Nanobody recognition of an EfeO-type cupredoxin-like domain

The most distinctive feature of this binding site was a phenylalanine set in a loop otherwise crowded with lysines, beside strands that offered mostly aliphatic side chains. The target was the EfeO-type cupredoxin-like domain-containing protein from Vibrio, and the binder was a nanobody. Structures and outcomes alike were computed, not measured; the effects described are probable, but they remain untested.

Target sequence: MVNWAKQWAVIALLMASGVAQANIHQWKETEYQTYSDKTHVKFKLINKFSKTAPFYVRIDDKKFPNKLMLSPDQEIELDITFDTPPGITSVKHVCTLMITGEENDYETCTKLTFKRY

Starting nanobody sequence: QVQLQESGGGLVQAGGSLRLSCAASGSISSHWDRGWYRQAPGKEREFVAGIDNDGDTYYADSVKGRFTISRDNDTVYLQMNSLKPEDTAVYYCAAFLGFGDYEIRIAAYWGQGTQVTVSS

Predicted starting complex, target first:
Amino acid sequence: MVNWAKQWAVIALLMASGVAQANIHQWKETEYQTYSDKTHVKFKLINKFSKTAPFYVRIDDKKFPNKLMLSPDQEIELDITFDTPPGITSVKHVCTLMITGEENDYETCTKLTFKRY
Amino acid sequence: QVQLQESGGGLVQAGGSLRLSCAASGSISSHWDRGWYRQAPGKEREFVAGIDNDGDTYYADSVKGRFTISRDNDTVYLQMNSLKPEDTAVYYCAAFLGFGDYEIRIAAYWGQGTQVTVSS
């Protein structure tokens, strides 16, 4: 008789952890020192989910309404320009929300720090 | 699923004019902010001009008064007048997730680029 309990536990564990790891950010740098009022950054957003899914960007409280449709293993490079006012350290959270079409959606956030001289 | 196609590049003498076109297909045509970037050899890609969904326009200081961005349905144009050798670059059209508010710009999709060469 096949041991269904072991097989069920393995399937459940893999499904839960696999989805959480599917909304990938690749940043070259997350801490910037700048002398400019505008700072340009870029990162790769990668869909490692098994399905094509929409991704939405949020930066702090600002939600960007246009969706990125990414197929499995598709990556996209996002070029972001921030205002970086002199004399302060700016902190920004760049988040992407992946819509699974299932019970849960998943968000990945990266913290950026800009020291403006 | 989203495709941007540039056309209209070429060789022109200094003081001349060119008009670049960027056609969009897929879901980006009516809701996305659009723009142009350029990259000269050995330099970083730089913003040139943008037009938002409301029709407001934005220009880099180096091109203000010489370049005009416009949109007709899904096609975005860049009219380039009084061209200088310094304008020599590969020009890329781009689609933005939106300009957010005035503080944040996110470019998501790019065309393949069109060469503009301005001879002296």

Both chains were numbered sequentially from the first residue shown, not by an antibody scheme. The phenylalanine was the target's F64, in the loop K62 to K67; the neighbouring strands supplied V57, I59, L68, I76, L78 and I80, with H40, E77 and D79 as polar members. In the starting model, CDR3 of the nanobody did most of the work. Its I104 and I106 packed against F64 and the strand residues, L97 and Y109 both reached L68, and the backbones of E103, R105 and A107 paired with the target's D83, T81 and D79. From CDR1, W32 lay against N66, while the framework residue R45 formed a salt bridge with D79.

Step 1. The mutations G98H and Y102K, both in CDR3, were predicted to be tolerated: the design ranked level with the parent sequence, which was kept. G98 had only grazed the target's F64, whereas H98 packed against it. Y102 had no steady partner, and K102 came only marginally near K38 and D83. The imidazole ring probably added some contact with F64, but too little to matter.

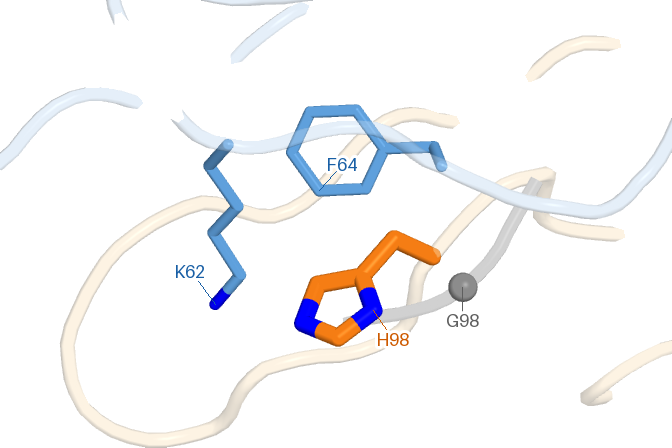
Close-up of G98H near the target's K62 and F64, with the old side chain in gray, the new one in orange and the target's residues in blue. These views use one predicted model apiece and draw its polar contacts as dashes; a bond that most other predictions lack is treated as absent in the text.

Step 2. L97I, G98Y, A107R and Y109W were introduced together in CDR3, and the design ranked far lower than the parent sequence, which was retained. L97 had packed on the target's V57, N66 and L68, A107 had paired through its backbone with D79, and Y109 had covered L68 and I76. The model settled on no reliable arrangement for the variant, so its contacts cannot show which mutation was responsible. The bulk and charge of R107 may have been hard to place where alanine had sat.

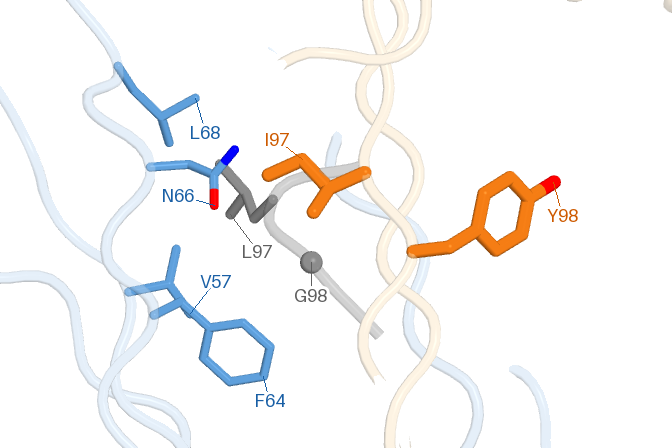
Close-up of L97I and G98Y near the target's V57, F64, N66 and L68.

Step 3. W32H in CDR1 was combined with E103Y, R105L and Y109L in CDR3, and the modelled interface deteriorated; the parent sequence stayed in place. The binding pose shifted, moving the backbone pairing of residue 103 from the target's D83 to T81 and that of residue 105 from T81 to D79. H32 kept only a marginal contact with N66 and K67, and L109 lost Y109's packing on L68 and I76. New hydrogen bonds from D33 and N53 to N66 did not compensate. The loss of aromatic surface at 32 and 109 may have contributed.

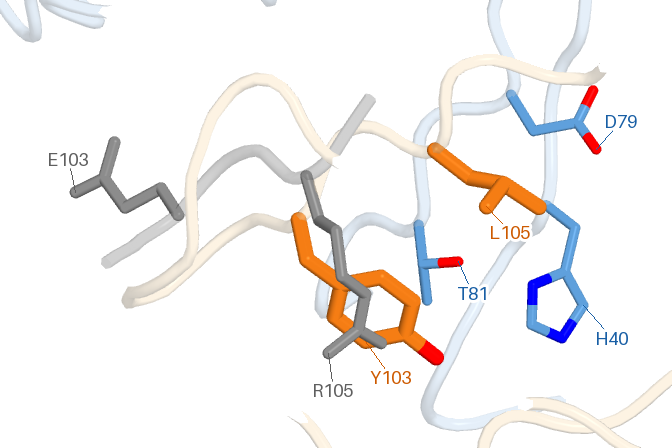
Close-up of E103Y and R105L near the target's H40, D79 and T81, with the old binder laid onto the new pose.

Step 4. E103R and I106R, again in CDR3, underperformed the parent sequence in silico by a large margin and were not carried forward. I106 had been buried against the target's I59, F64, L78 and I80, while E103 had paired with D83. No dependable pose emerged for the variant. A likely reason is that I106R placed a long, charged side chain where the target offered a greasy surface, although the two mutations were not separated.

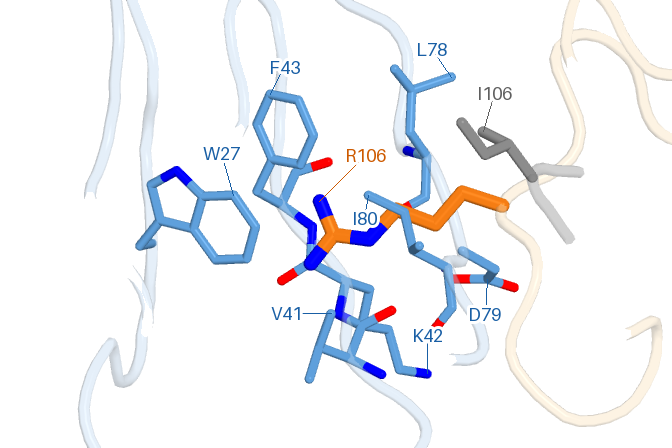
Close-up of I106R near the target's L78, D79 and I80, with the variant laid onto the earlier design's pose.

Step 5. S29D in CDR1 and R105Y in CDR3 together ranked higher than the parent sequence and became the new parent. Residue 29 touched nothing on the target before or after. Y105 kept the backbone pairing with the target's T81 and also packed against it, while Y102 gained contact with K38 and L97 paired with N66 through its backbone. The extra surface of the tyrosine ring may have helped, but S29D was not tested apart from it.

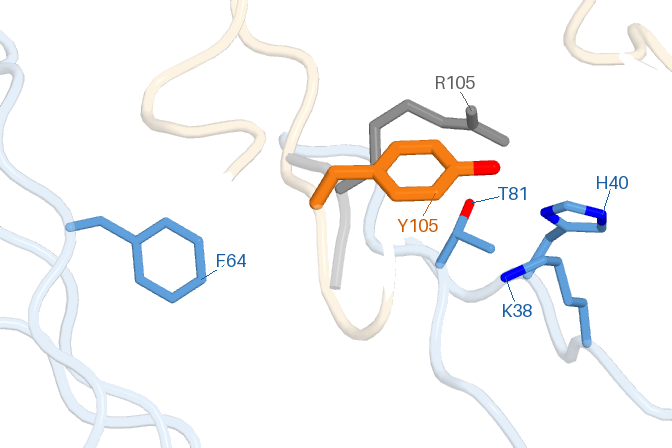
Close-up of R105Y near the target's K38, H40, F64 and T81.

Step 6. Four CDR3 mutations, E103Q, Y105R, A107V and A108L, were made at once, and the modelled interface improved again; this design became the parent sequence. V107 preserved the backbone pairing with the target's D79. A108 had only skimmed the strand, whereas L108 packed on L68, I76 and L78. E103 had sat near the like-charged D83, and Q103 made no steady contact. R105 lost the tyrosine's hold on T81, and R45 lost its salt bridge with D79, while W32 moved from N66 to L68 and E44 formed a hydrogen bond with H40. The larger non-polar side chain at 108 offers a plausible, though not isolated, reason for the gain.

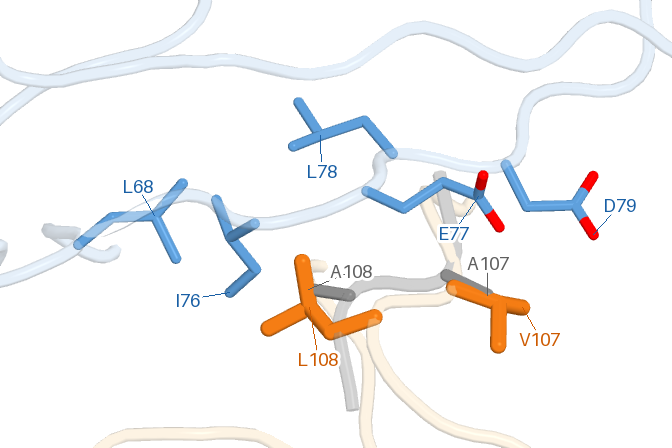
Close-up of A108L and A107V near the target's L68, I76, E77, L78 and D79.

Step 7. F99L, V107P, L108V and Y109R, all in CDR3, were predicted to be severely damaging as a set, and the parent sequence was kept. In the parent, F99 packed on the target's K62, K63 and F64, V107 paired with D79, and L108 and Y109 covered the strand around I76. The variant yielded no trustworthy pose. Proline has no backbone N–H, so V107P may have disrupted the pairing with D79, but three other mutations accompanied it.

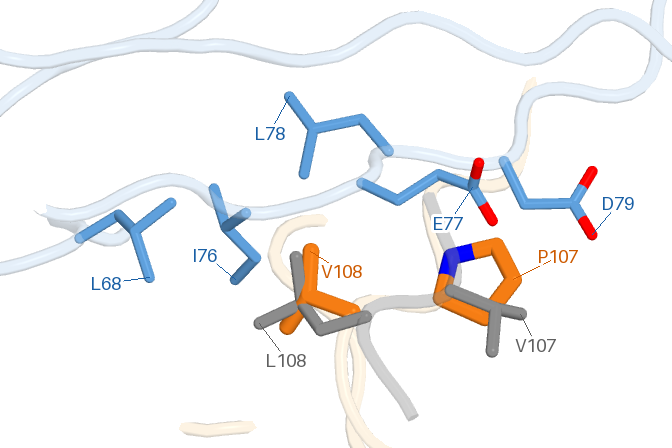
Close-up of L108V and V107P near the target's L68, I76, E77, L78 and D79.

Step 8. I104L and L108P ranked far lower than the parent sequence, which again stood. P108 still packed on the target's L68, I76 and L78, and L104 exchanged K62 for I59 and F82 while keeping F64. The clearest loss lay elsewhere: F99 gave up its packing on K62, K63 and F64. That lost aromatic contact may explain part of the decline.

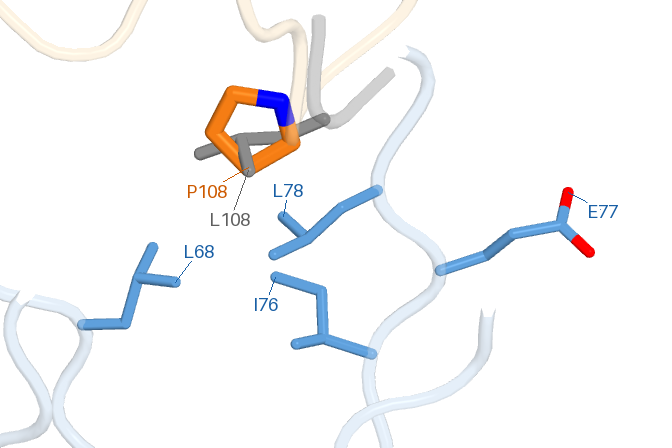
Close-up of L108P near the target's L68, I76, E77 and L78.

Step 9. L97V, I104L, R105T and Y109S produced another large drop in rank, and none was adopted. V97 left the target's L68 for F64 and N66, L104 reached I59 as well as F64, and T105 restored a backbone pairing with T81. S109, however, had no steady contact where Y109 had packed on I76, and L108 lost L68 and L78. Serine was probably too small and polar to replace the ring at 109.

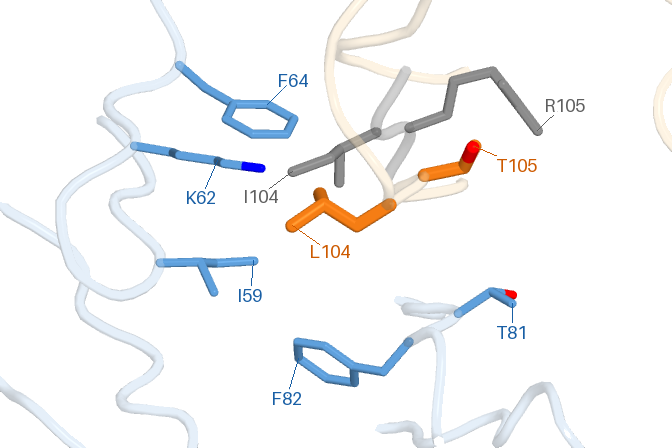
Close-up of I104L and R105T near the target's I59, K62, F64, T81 and F82.

Step 10. The paired mutations L97I and I106L were predicted to be strongly damaging, leaving the parent sequence unchanged. The nanobody adopted a different pose. I97 lost the packing on the target's L68, and L106 touched I76 and L78 instead of the broad patch of V57, I59, F64, L78 and I80 covered by I106. Since leucine and isoleucine are equally non-polar, side-chain shape probably mattered here.

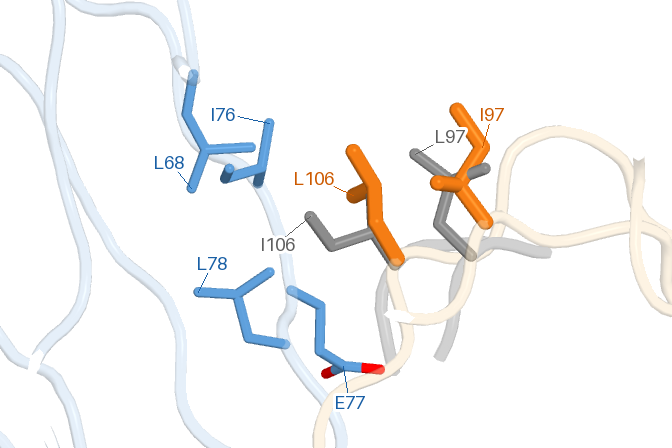
Close-up of I106L and L97I near the target's L68, I76, E77 and L78, with the old binder laid onto the new pose.

Step 11. I104L, R105Y, L108Y and Y109F underperformed badly in silico, and the parent sequence was retained. Y105 regained its pairing and packing with the target's T81, F109 covered L68 and I76, and L104 touched more residues than I104 had. Y108 gave up I76 for V57, and the hydrogen bond between E44 and H40 disappeared. With so many contacts gained, the contact pattern does not explain the size of the fall.

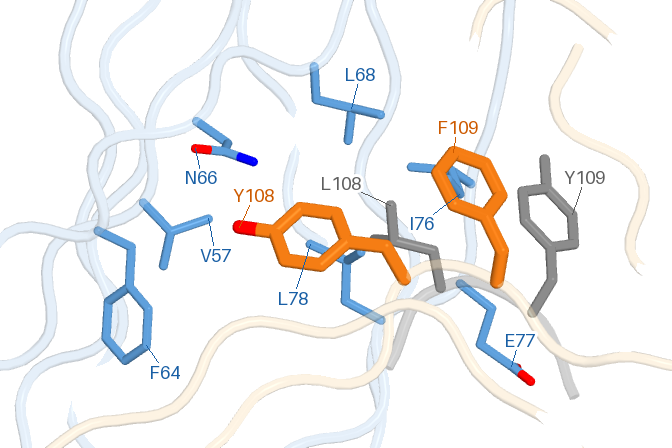
Close-up of L108Y and Y109F near the target's V57, F64, N66, L68, I76, E77 and L78.

Step 12. W32N and D33Q in CDR1, with F99W and I106L in CDR3, ranked far below the parent sequence and were set aside. The pose shifted. N32 lost the tryptophan's packing on the target's L68, and L106 again covered only I76 and L78. W99 left the lysines K62 and K63 but kept F64, adding L68 and a hydrogen bond to N66. The small, polar N32 was probably a poor substitute for an aromatic ring against L68.

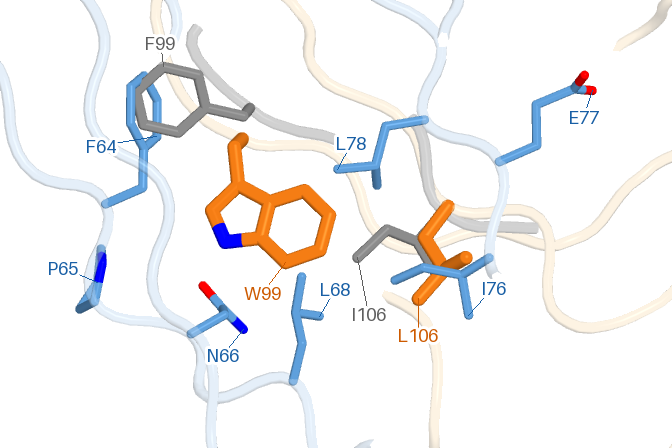
Close-up of I106L and F99W near the target's F64, N66, L68, I76 and L78, with the old binder laid onto the new pose.

Step 13. I104V and L108P caused the modelled interface to deteriorate sharply, and the parent sequence remained. V104 packed on the target's I59, F64 and F82, and P108 held L68, I76 and L78. Meanwhile, F99 lost K62, W32 moved from L68 to N66, and the backbone hydrogen bond from H31 to N66 was lost. Proline restricts the backbone, which may have disturbed the loop, though the contacts do not prove it.

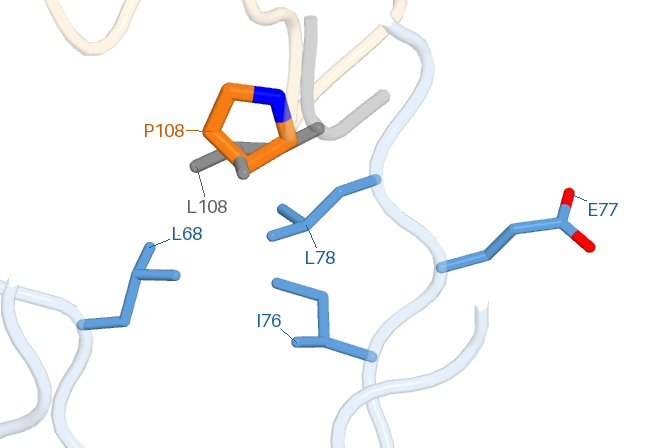
Close-up of L108P near the target's L68, I76, E77 and L78.

Step 14. I28L in CDR1 and N53S in CDR2 left the rank essentially unchanged, so the parent sequence was kept. Neither position steadily touched the target before or after, which probably accounts for the neutral result. L97 gained packing on F64 without a visible benefit.

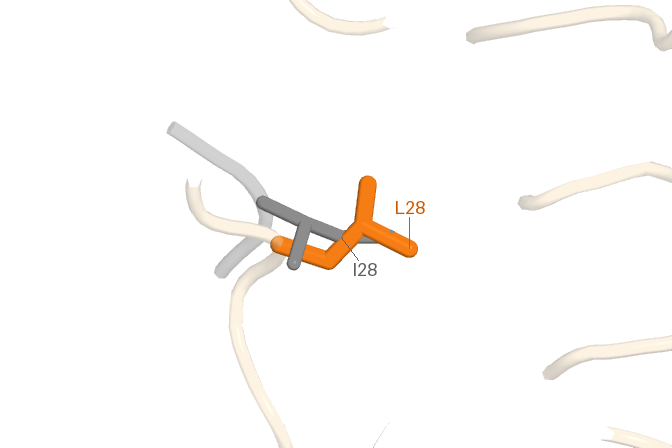
Close-up of I28L, with no target residue near enough to be drawn.

Step 15. H31F in CDR1 and G98Y, F99L and L108M in CDR3 ranked lower than the parent sequence, which was not replaced. F31 lost the backbone hydrogen bond to the target's N66, and L99 kept K62 and F64 but not K63. M108 retained all three strand contacts, and L97 gained F64 and N66. Leucine's lack of an aromatic ring at 99 may have weakened the fit to the lysine-rich loop.

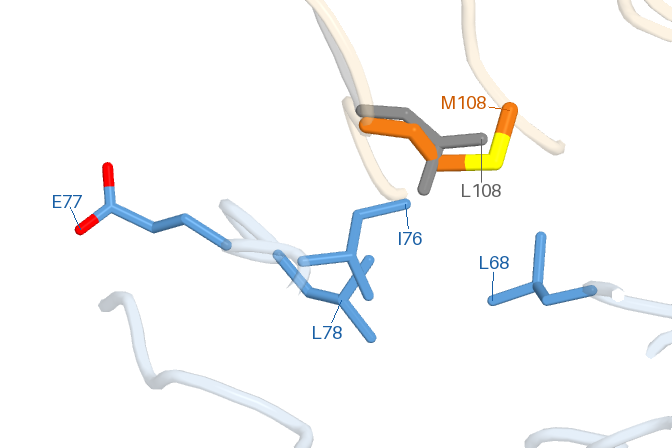
Close-up of L108M near the target's L68, I76, E77 and L78.

Step 16. D54R in CDR2 and Q103T in CDR3 were predicted to be tolerated, with no meaningful change in rank, and the parent sequence stayed. Neither residue had a steady target contact in either form. Even the reversal of charge at 54 probably mattered little because it occurred away from the interface.

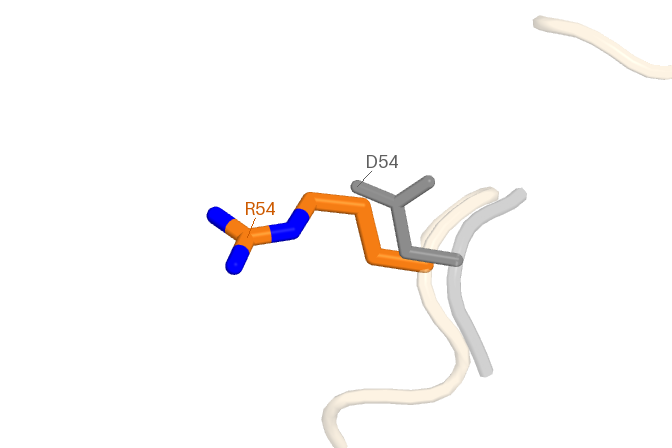
Close-up of D54R, with no target residue near enough to be drawn.

Step 17. D56N in CDR2, again with Q103T, performed on a par with the parent sequence in silico and did not displace it. Both positions remained without steady contacts, and L97 gained packing on F64. Removing the charge at 56 probably had little effect for the same reason as at 54.

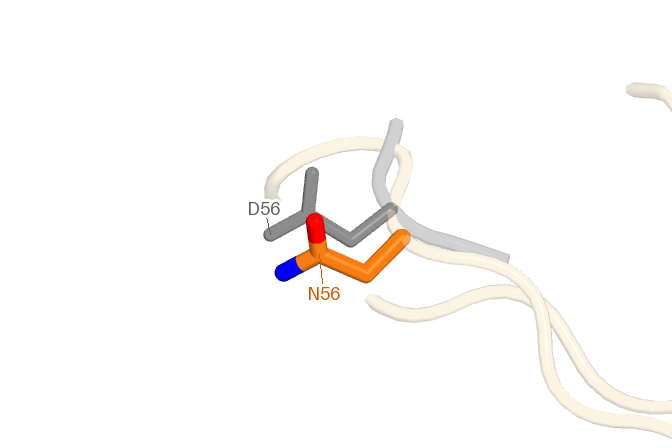
Close-up of D56N, with no target residue near enough to be drawn.

The best design overall was therefore the one from step 6, which ranked far higher than the starting nanobody. It differed from the start by S29D, E103Q, A107V and A108L; residue 105 had returned to arginine.

Final nanobody sequence: QVQLQESGGGLVQAGGSLRLSCAASGSIDSHWDRGWYRQAPGKEREFVAGIDNDGDTYYADSVKGRFTISRDNDTVYLQMNSLKPEDTAVYYCAAFLGFGDYQIRIVLYWGQGTQVTVSS

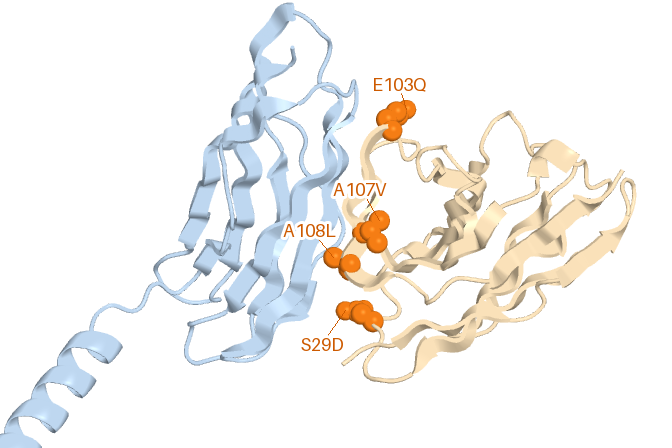
The whole final complex, with the target in pale blue, the binder in pale orange and the side chains that differ from the start as orange spheres.

What this target wants from a binder

The predictions favored a CDR3 that laid non-polar side chains along the target's strands and an aromatic one against its lysine-rich loop. At 106, isoleucine spanned V57, I59, F64, L78 and I80; sets containing arginine or leucine there fell sharply. At 108, leucine suited L68, I76 and L78, and every set that replaced it ranked lower, including those in which proline or methionine kept the same contacts. Leucine at 97 and isoleucine at 104 were likewise never replaced to advantage, although neither was tested alone.

Phenylalanine at 99 served K62, K63 and F64, tryptophan at 32 covered L68, and tyrosine at 109 packed on I76. Aromatic side chains appeared to suit these places, but another ring was not necessarily equivalent: F99W and Y109F both occurred in losing sets. At 107, valine kept the backbone pairing with D79, while arginine and proline appeared only in failed combinations.

Other positions were more permissive. Arginine and tyrosine at 105 each featured in an improvement, so the preference there seemed to depend on context. Neutral glutamine or threonine served at 103, near the acidic D83. Changes at 28, 53, 54 and 56, away from the interface, had little predicted effect. The predictions advised against charge in the greasy strand patch, proline at 107 or 108, and judging a design by its number of contacts alone. Because most mutations were made in groups, these remain preferences to test individually.